The starting design is a 65-residue minibinder that lays two helices against its target, a HipA-like C-terminal domain-containing protein from Corynebacterium cystitidis. Its poses and binding outcomes are all computed predictions, with nothing measured at the bench.

Target sequence: MNWEYHALESYRLAGARVAEAQTITVGDTTVLVLQRFDRGQHGQRISFISAMTATGKRDGEAADYLDIVDAIRHISGDIEGDLEELFRRATLNVVLGNTDDHLRNHAFLSRKEHWFLSPAFDVNPNPQLHARRATSIVGAAQFPEEVHALHPLAEECGLTTLRAKQIVEEIIAAAEHWELESVEQ

Starting binder: PSVEEQIADLERFLDETKQRMKDTKDSGELTDEKRRHFDDTIFLLKIMLKQKRTELEQKRQGQIN

Modelled complex:
């Protein structure tokens, strides 16, 4: 509970698209509630496909963030915005230790006859530094290679060096904020 | 691996990265692009290290019930 809420809050502070979360009390129990993002304002279903579907990968097949880049380039209604979001999300996943980022945990929503990268969901950090990542980053699946791989990922996402640095700086600033709050509890 | 061992691994890699940057600079091969790569890597490693140090401090203080 605490780790999942912390991870979602970290995503939000870093400017990533994230499912809205809140806590509520039911009797003596506190529960985490995530807002469903595949339903419209009136309960109508919004079309949703996983990145596994969008990339054509099968369960158990090796997957890489570049497969998601290719999917975005083929189907997204905002290629530049979605590629920037993907880079931010990949960087956050490396920093937070979310190595269980299977293609099923990335998705697209249909909006105005176009597909868009969904809000992040099912973010569950694994605090083990050397855990093997479910979706490799430009061929890298473990520390320390995955940290280096964020640079060529940024290039494949079409980011300028300046923009990639700005995104990294935003994540650094968010991390300092959440760490200060954690220490002061 | 223990939280302490993970901290040591991060510290070692951070030191190695700083040394590679210095070696690249001394050889005259530190382009602006390579410098940005090193800077970003170093910053991200420092965040990861700080998170692990916070994790260790919380463990020692028993703030997890």
């Amino acid at each position: 509970m605490n780790w999942e809420y912390h991870a979602l809050e970290s995503y939000r502070l870093a400017g990533a698209r994230v499912a809205e979360a809140q806590t509520i009390t039911v009797g003596d129990t506190t529960v985490l509630v995530l807002q469903r993002f595949d339903r419209g304002q009136h309960g109508q279903r919004i079309s949703f496909i996983s990145a596994m579907t969008a990339t054509g990968k099968r369960d158990g097949e090796a997957a890489d963030y570049l497969d998601i880049v290719d999917a975005i380039r083929h189907i997204s209604g905002d290629i530049e915005g979605d590629l920037e979001e993907l880079f931010r999300r990949a960087t956050l996943n490396v920093v937070l230790g979310n190595t269980d980022d299977h293609l099923r945990n990335h998705a697209f929503l249909s909006r105005k006859e176009h597909w868009f990268l969904s809000p992040a969901f099912d973010v569950n950090p694994n605090p083990q530094l050397h855990a093997r990542r479910a979706t490799s980053i430009v061929g890298a699946a473990q520390f320390p290679e995955e940290v280096h791989a964020l640079h060529p990922l940024a290039e494949e996402c079409g980011l300028t060096t300046l923009r990639a640095k700005q995104i990294v700086e935003e994540i650094i600033a968010a991390a300092e904020h959440w760490e200060l709050e954690s220490v002061e509890q | 691996p223990s939280v302490e061992e993970q901290i040591a691994d991060l510290e070692r890699f951070l030191d190695e990265t700083k040394q590679r940057m210095k070696d690249t600079k001394d050889s005259g091969e530190l382009t602006d692009e390579k410098r940005r790569h090193f800077d970003d890597t170093i910053f991200l490693l420092k965040i990861m290290l700080k998170q692990k140090r916070t994790e260790l401090e919380q463990k020692r203080q028993g703030q997890i019930n």

The binder's first helix lies along the target's loops around Leu129 and Phe143. Its second helix runs from the target's His151 and Thr161, across a hydrophobic surface that includes Val95, Val168 and Ile172, to Pro127 and Trp178. Each variant makes one mutation in the parent, meaning the best design so far, and is compared with it.

## Asp39 to glutamate

The binder's Asp39, on the second helix, has no steady contact with the target. Does D39E strengthen its hold?

Prediction: No, binding stays roughly where it was. Glutamate only grazes the target's Lys165, apparently too lightly for the opposite charges to help. Asp39 stays.

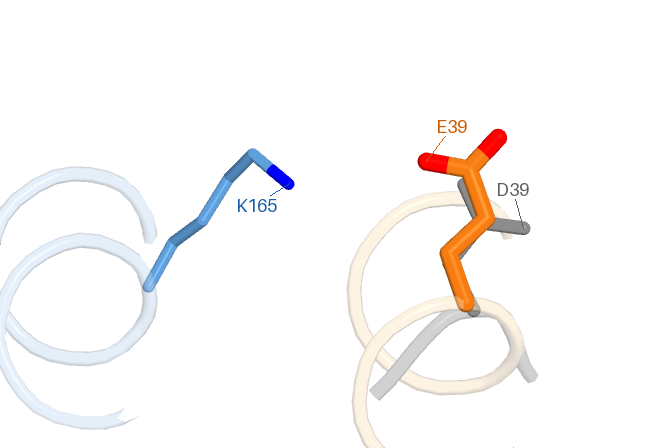
D39E beside the target's Lys165, with the old side chain gray, the new one orange and target residues blue, as in every close-up. These views use one predicted model apiece and draw its polar contacts as dashes; the description keeps to bonds found in a majority of the models.

## Glu33 to proline

The binder's Glu33, early in the second helix, sits near another negative charge, the target's Glu155. Is E33P something I'd regret ordering?

Prediction: Not really; binding is essentially unchanged. Proline removes the like charge but forms no lasting contact, and that relief alone seems to count for little. The parent stays.

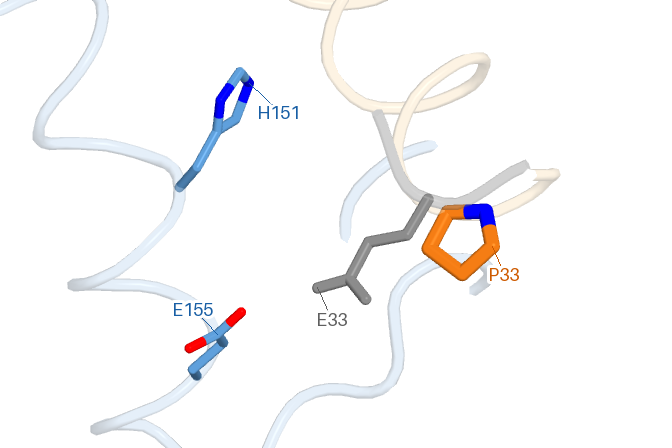
E33P with the target's His151 and Glu155.

## Phe13 to glutamine

On the binder's first helix, Phe13 rests against the target's Phe143, Pro144 and His148. What does F13Q do to binding?

Prediction: Binding becomes weaker. The variant has no reliable pose, so its contacts can't be read. A polar amide is probably a poor substitute for a phenyl ring among these ring-shaped side chains. Phe13 stays.

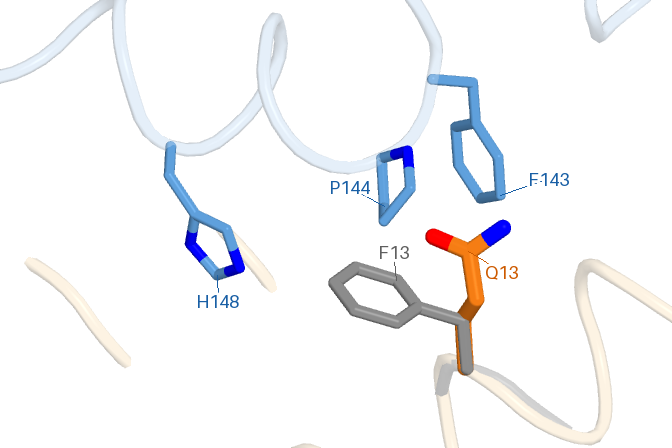
F13Q laid onto the parent's pose, with the target's Phe143, Pro144 and His148.

## Phe13 to methionine

Methionine offers a flexible, hydrophobic chain where the binder's Phe13 meets the target's Phe143, Pro144 and His148. Should I expect F13M to boost binding?

Prediction: No, expect a decline. Again the placement is uncertain, and the mutation is dropped. Hydrophobicity alone seems insufficient, which suggests that the ring's broad, flat shape matters.

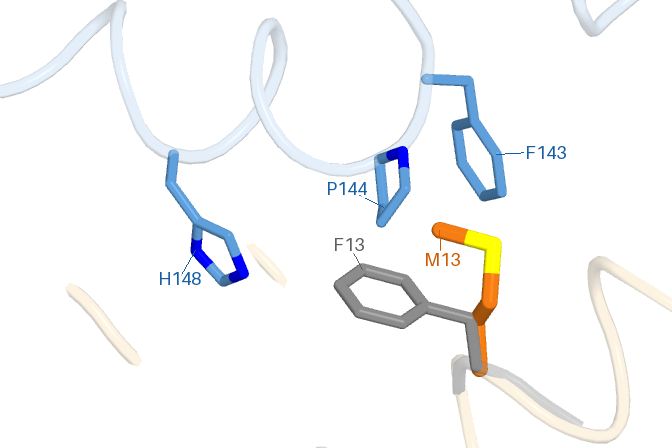
F13M placed on the parent's pose, next to the target's Phe143, Pro144 and His148.

## Glu33 to serine

E33S puts a small, neutral side chain where the binder's Glu33 faces the target's Glu155. How does it compare with the parent?

Prediction: It binds comparably. Like proline, serine makes no steady contact, so simply deleting the charge again appears to achieve little. The parent is unchanged.

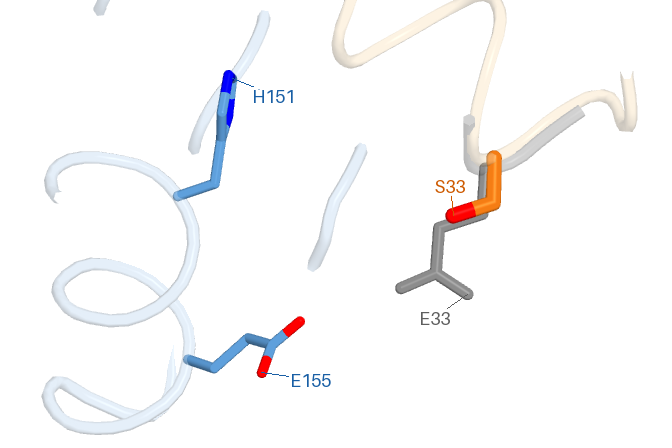
E33S near the target's His151 and Glu155.

## Leu10 to lysine

The binder's Leu10, on the first helix, nestles against the target's Leu129 and Phe143. Pick the word for L10K's binding: stronger or weaker?

Prediction: Weaker. No dependable pose emerges. The likely cost is pressing a charge, which prefers water, against hydrophobic side chains. Leu10 stays.

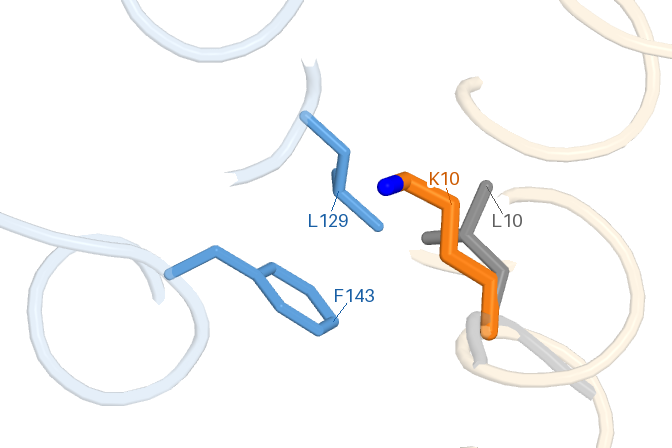
L10K overlaid on the parent's pose, with the target's Leu129 and Phe143.

## Gln6 to methionine

The binder's Gln6, on the first helix, leans on the target's Leu129 and hydrogen-bonds to its backbone. Does Q6M tighten the binder's grip?

Prediction: No, binding gets weaker. The pose is uncertain, but methionine has no amide to make that hydrogen bond, a plausible reason for the drop. Gln6 stays.

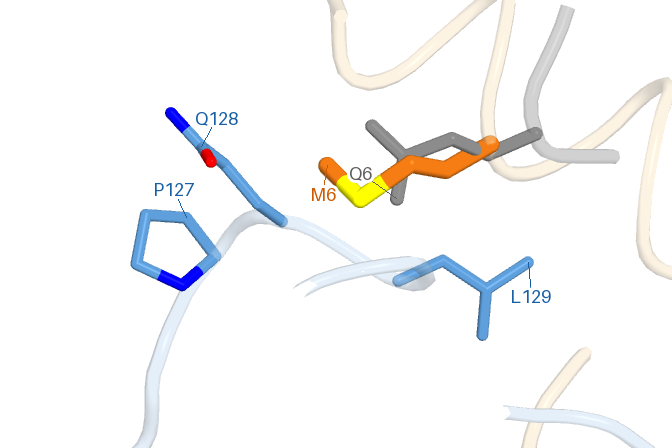
Q6M by the target's Pro127, Gln128 and Leu129.

## Lys50 to arginine

Lys50, on the binder's second helix, just brushes the target's Glu176. Would I regret ordering K50R?

Prediction: Probably; binding gets worse. The positive charge is preserved, yet the variant finds no convincing pose. The parent's faint contact doesn't explain this. Lys50 stays.

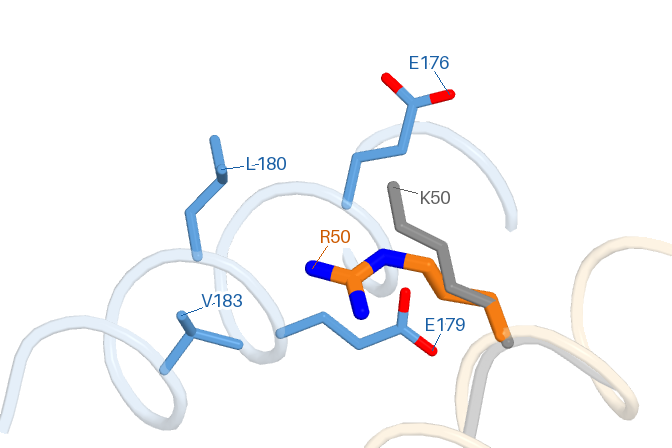
K50R set onto the parent's pose, with the target's Glu176, Glu179, Leu180 and Val183.

## Phe13 to lysine

F13K places a long, positively charged side chain where the binder's Phe13 lies against the target's Phe143, Pro144 and His148. What is the consequence?

Prediction: Binding becomes weaker, with no trustworthy pose. Polar, hydrophobic and charged replacements have now all fallen short, and their shared lack of an aromatic ring is the simplest explanation. Phe13 stays.

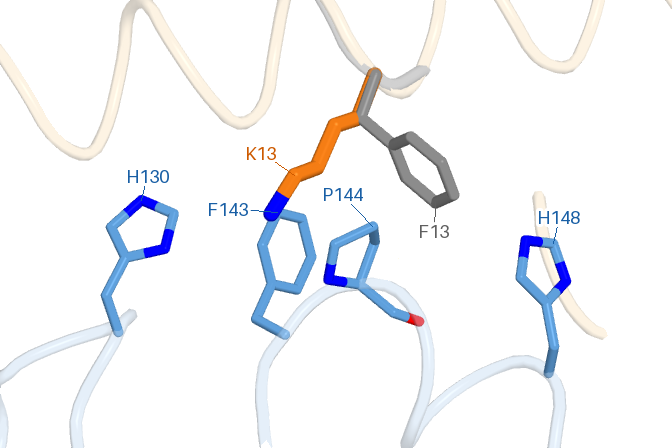
F13K laid onto the parent's pose, with the target's His130, Phe143, Pro144 and His148.

## Glu33 to lysine

E33K reverses the charge that the binder's Glu33 holds near the target's Glu155. Should I expect a boost?

Prediction: Yes, a boost is likely. Lys33 forms a salt bridge with Glu155, and elsewhere the binder's Met48 gains contact with the target's Val95. Since proline and serine changed little, the benefit probably comes from adding an attraction more than from removing a repulsion. E33K becomes the parent.

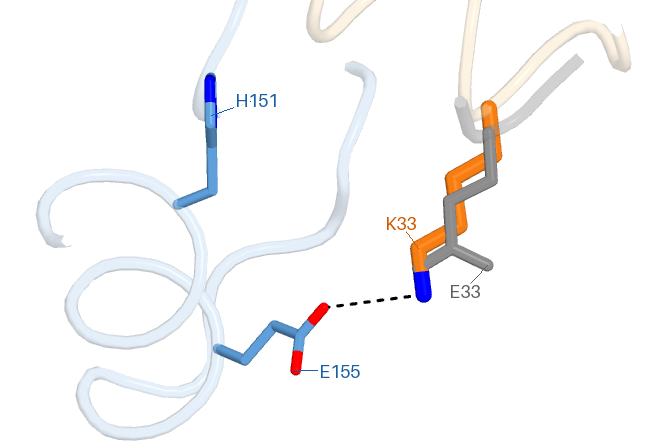
E33K with the target's His151 and Glu155.

## Ile47 to leucine

Midway along the binder's second helix, Ile47 sits against the target's Val95, Ile172 and Ala175. Following I47L, how does the binder compare with its E33K parent?

Prediction: It binds better. Leucine keeps the same partners, while the binder's Asp40 now rests on the target's Lys165. Leucine branches farther from the backbone and suits helices better than isoleucine, so it may seat this helix more comfortably. The parent is now E33K+I47L.

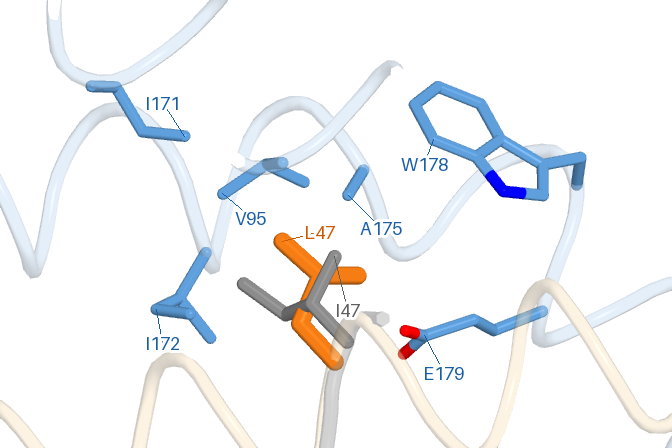
I47L among the target's Val95, Ile171, Ile172, Ala175, Trp178 and Glu179.

## Glu55 to lysine

Farther along the binder's second helix, Glu55 makes only glancing contact with the target's Pro127. Is E55K's binding stronger or weaker?

Prediction: Much weaker, and the variant can't be placed with confidence. So slight a contact doesn't account for the loss. Reversing the charge might upset the electrostatics at the interface or within the binder, but that is a guess. Glu55 stays.

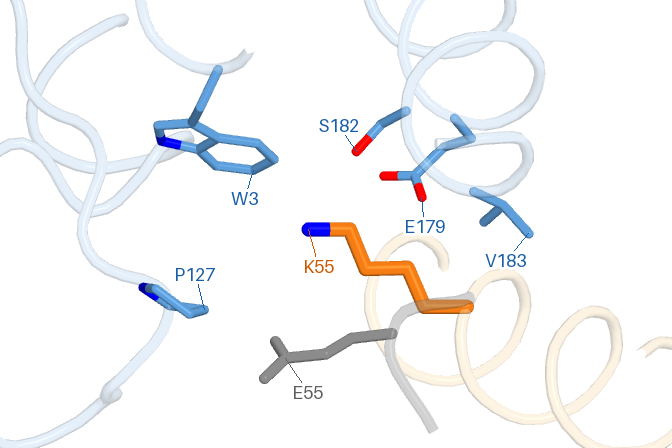
E55K with the target's Trp3, Pro127, Glu179, Ser182 and Val183.

## His37 to glutamine

His37, on the binder's second helix, lies against the target's His151 and shares a backbone hydrogen bond with it. Does H37Q strengthen the binder's hold?

Prediction: Yes, it strengthens binding. Gln37 keeps those interactions and also reaches the target's Thr161. Nearby, the binder's Arg36 settles against the target's Lys165, although the binder's Gln51 loses a hydrogen bond to the target's Val95 backbone. A flexible amide may fit this polar corner better than a rigid ring. The parent becomes E33K+I47L+H37Q.

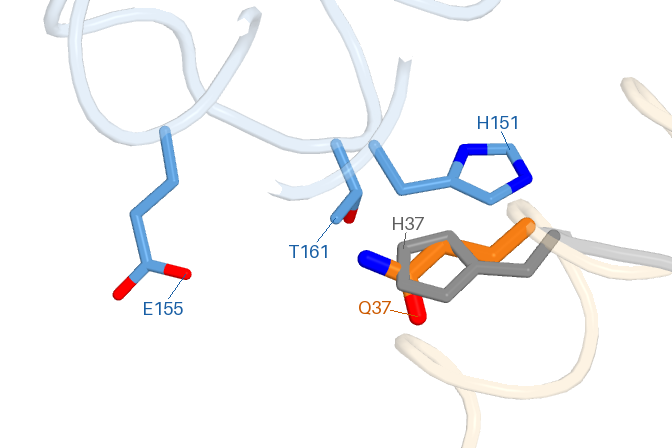
H37Q with the target's His151, Glu155 and Thr161.

## Gln37 to methionine

The binder's new Gln37 touches the target's His151 and Thr161, and retains the backbone hydrogen bond with His151. Is Q37M an order I'd regret?

Prediction: Probably; binding gets worse. Methionine preserves those contacts, and the binder's Gln51 even recovers its hydrogen bond to the target's Val95, so the contacts don't explain the decline. Perhaps this spot prefers a polar tip. Gln37 stays.

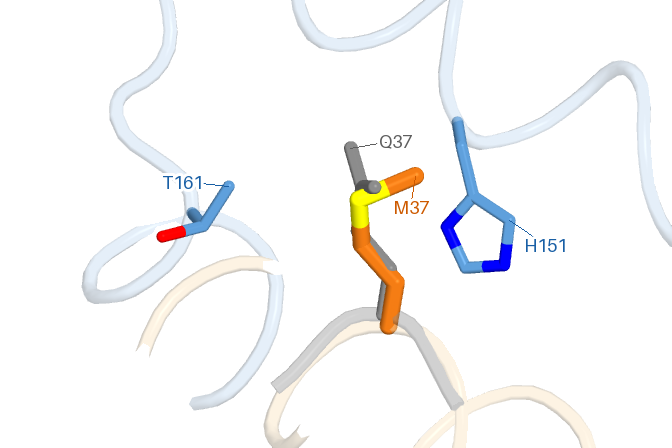
Q37M beside the target's His151 and Thr161.

## Gln58 to methionine

Near the end of the binder's second helix, Gln58 skims the target's Ser182. What effect does Q58M have on binding?

Prediction: None to speak of. Met58 finds no steady partner, probably because it sits at the interface's edge. The hydrogen bond from the binder's Gln51 to the target's Val95 returns without evident benefit. The parent stays.

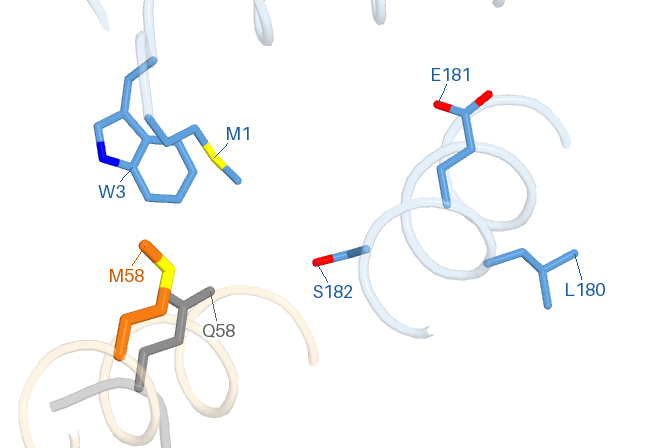
Q58M with the target's Met1, Trp3, Leu180, Glu181 and Ser182.

## Gln58 to leucine

Q58L puts a branched hydrophobic side chain where the binder's Gln58 grazes the target's Ser182. Should I expect it to boost binding?

Prediction: No, expect no change. Leu58 only brushes the target's Met1, likely burying too little surface to matter, and the binder's Gln51 again bonds to the target's Val95 backbone. Gln58 stays.

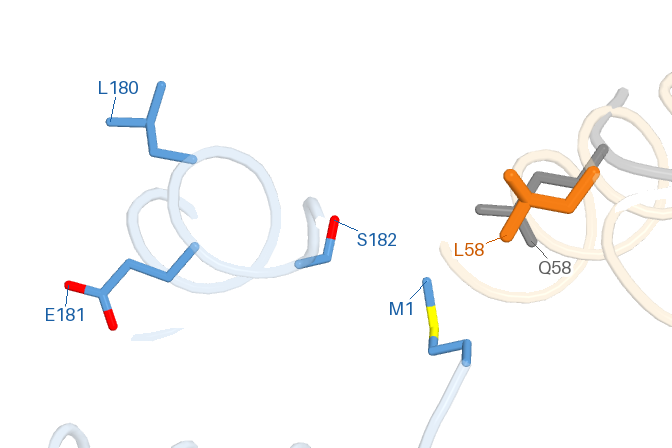
Q58L near the target's Met1, Leu180, Glu181 and Ser182.

## Lys52 to histidine

Lys52, on the binder's second helix, hydrogen-bonds to the backbone of the target's Pro127. How does K52H compare with the parent?

Prediction: It binds comparably. Histidine keeps the hydrogen bond and also leans on Pro127. The bond may be what counts here, with either side chain able to supply it. Lys52 stays.

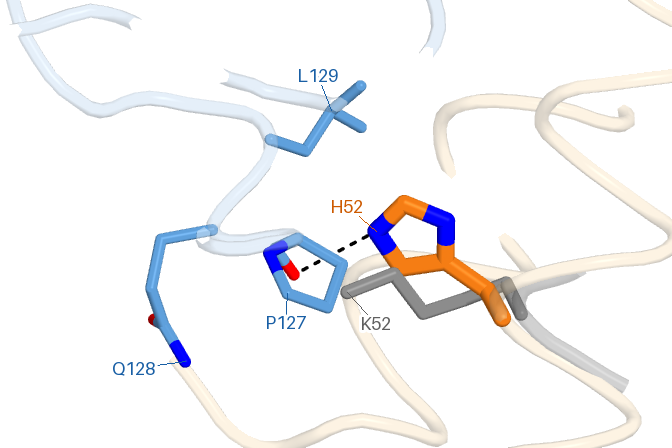
K52H with the target's Pro127, Gln128 and Leu129.

## Gln58 to tyrosine

Q58Y brings a large aromatic ring to where the binder's Gln58 lightly meets the target's Ser182. Stronger or weaker binding?

Prediction: Much weaker, even though Tyr58 lies against the target's Trp3 and Leu180 and hydrogen-bonds to the Ser182 backbone. These contacts don't explain the loss. Methionine and leucine were tolerated, so accommodating the bulky ring may disturb the fit elsewhere. The mutation is dropped.

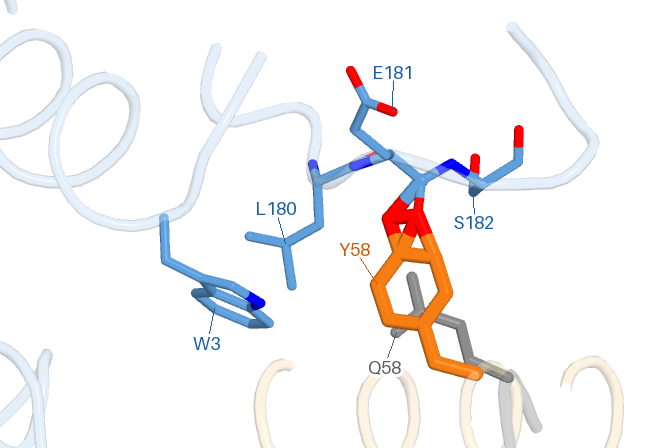
Q58Y with the target's Trp3, Leu180, Glu181 and Ser182.

## What this target wants

The best design overall is E33K+I47L+H37Q. It has a confidently modelled interface and is predicted to bind far better than the start.

Final binder: PSVEEQIADLERFLDETKQRMKDTKDSGELTDKKRRQFDDTIFLLKLMLKQKRTELEQKRQGQIN

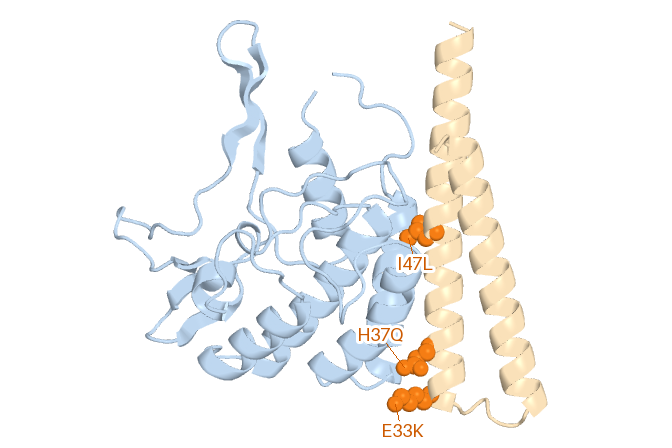
The final complex, with the target pale blue, the binder pale orange and the side chains that differ from the start as orange spheres.

On the binder's first helix, the predictions favor an aromatic ring at position 13 against the target's Phe143, Pro144 and His148, a hydrophobic Leu10 against Leu129 and Phe143, and a hydrogen-bonding Gln6 for the Leu129 backbone.

On the second helix, they favor leucine at 47, facing the target's Val95, Ile172, Ala175 and Trp178. The binder's Phe43, Leu44, Leu45 and Met48 complete the hydrophobic face, though none was varied. Position 52 accepts lysine or histidine, both of which bond to the target's Pro127 backbone.

At the polar end, they favor glutamine at 37, by the target's His151 and Thr161, and lysine at 33. That lysine pairs with the target's Glu155 when introduced but rests on Thr161 in the final model, so its salt bridge may not be permanent. In that model, the binder's Asp39 and Asp40 form salt bridges with the target's Lys165.

The predictions argue against removing the ring at 13, putting lysine at 10, or trading glutamine for methionine at 6 or 37. They also disfavor arginine at 50, lysine at 55 and tyrosine at 58, all at positions where the original residue hardly meets the target. A light contact doesn't make a position free to change, and extra contacts don't guarantee stronger predicted binding.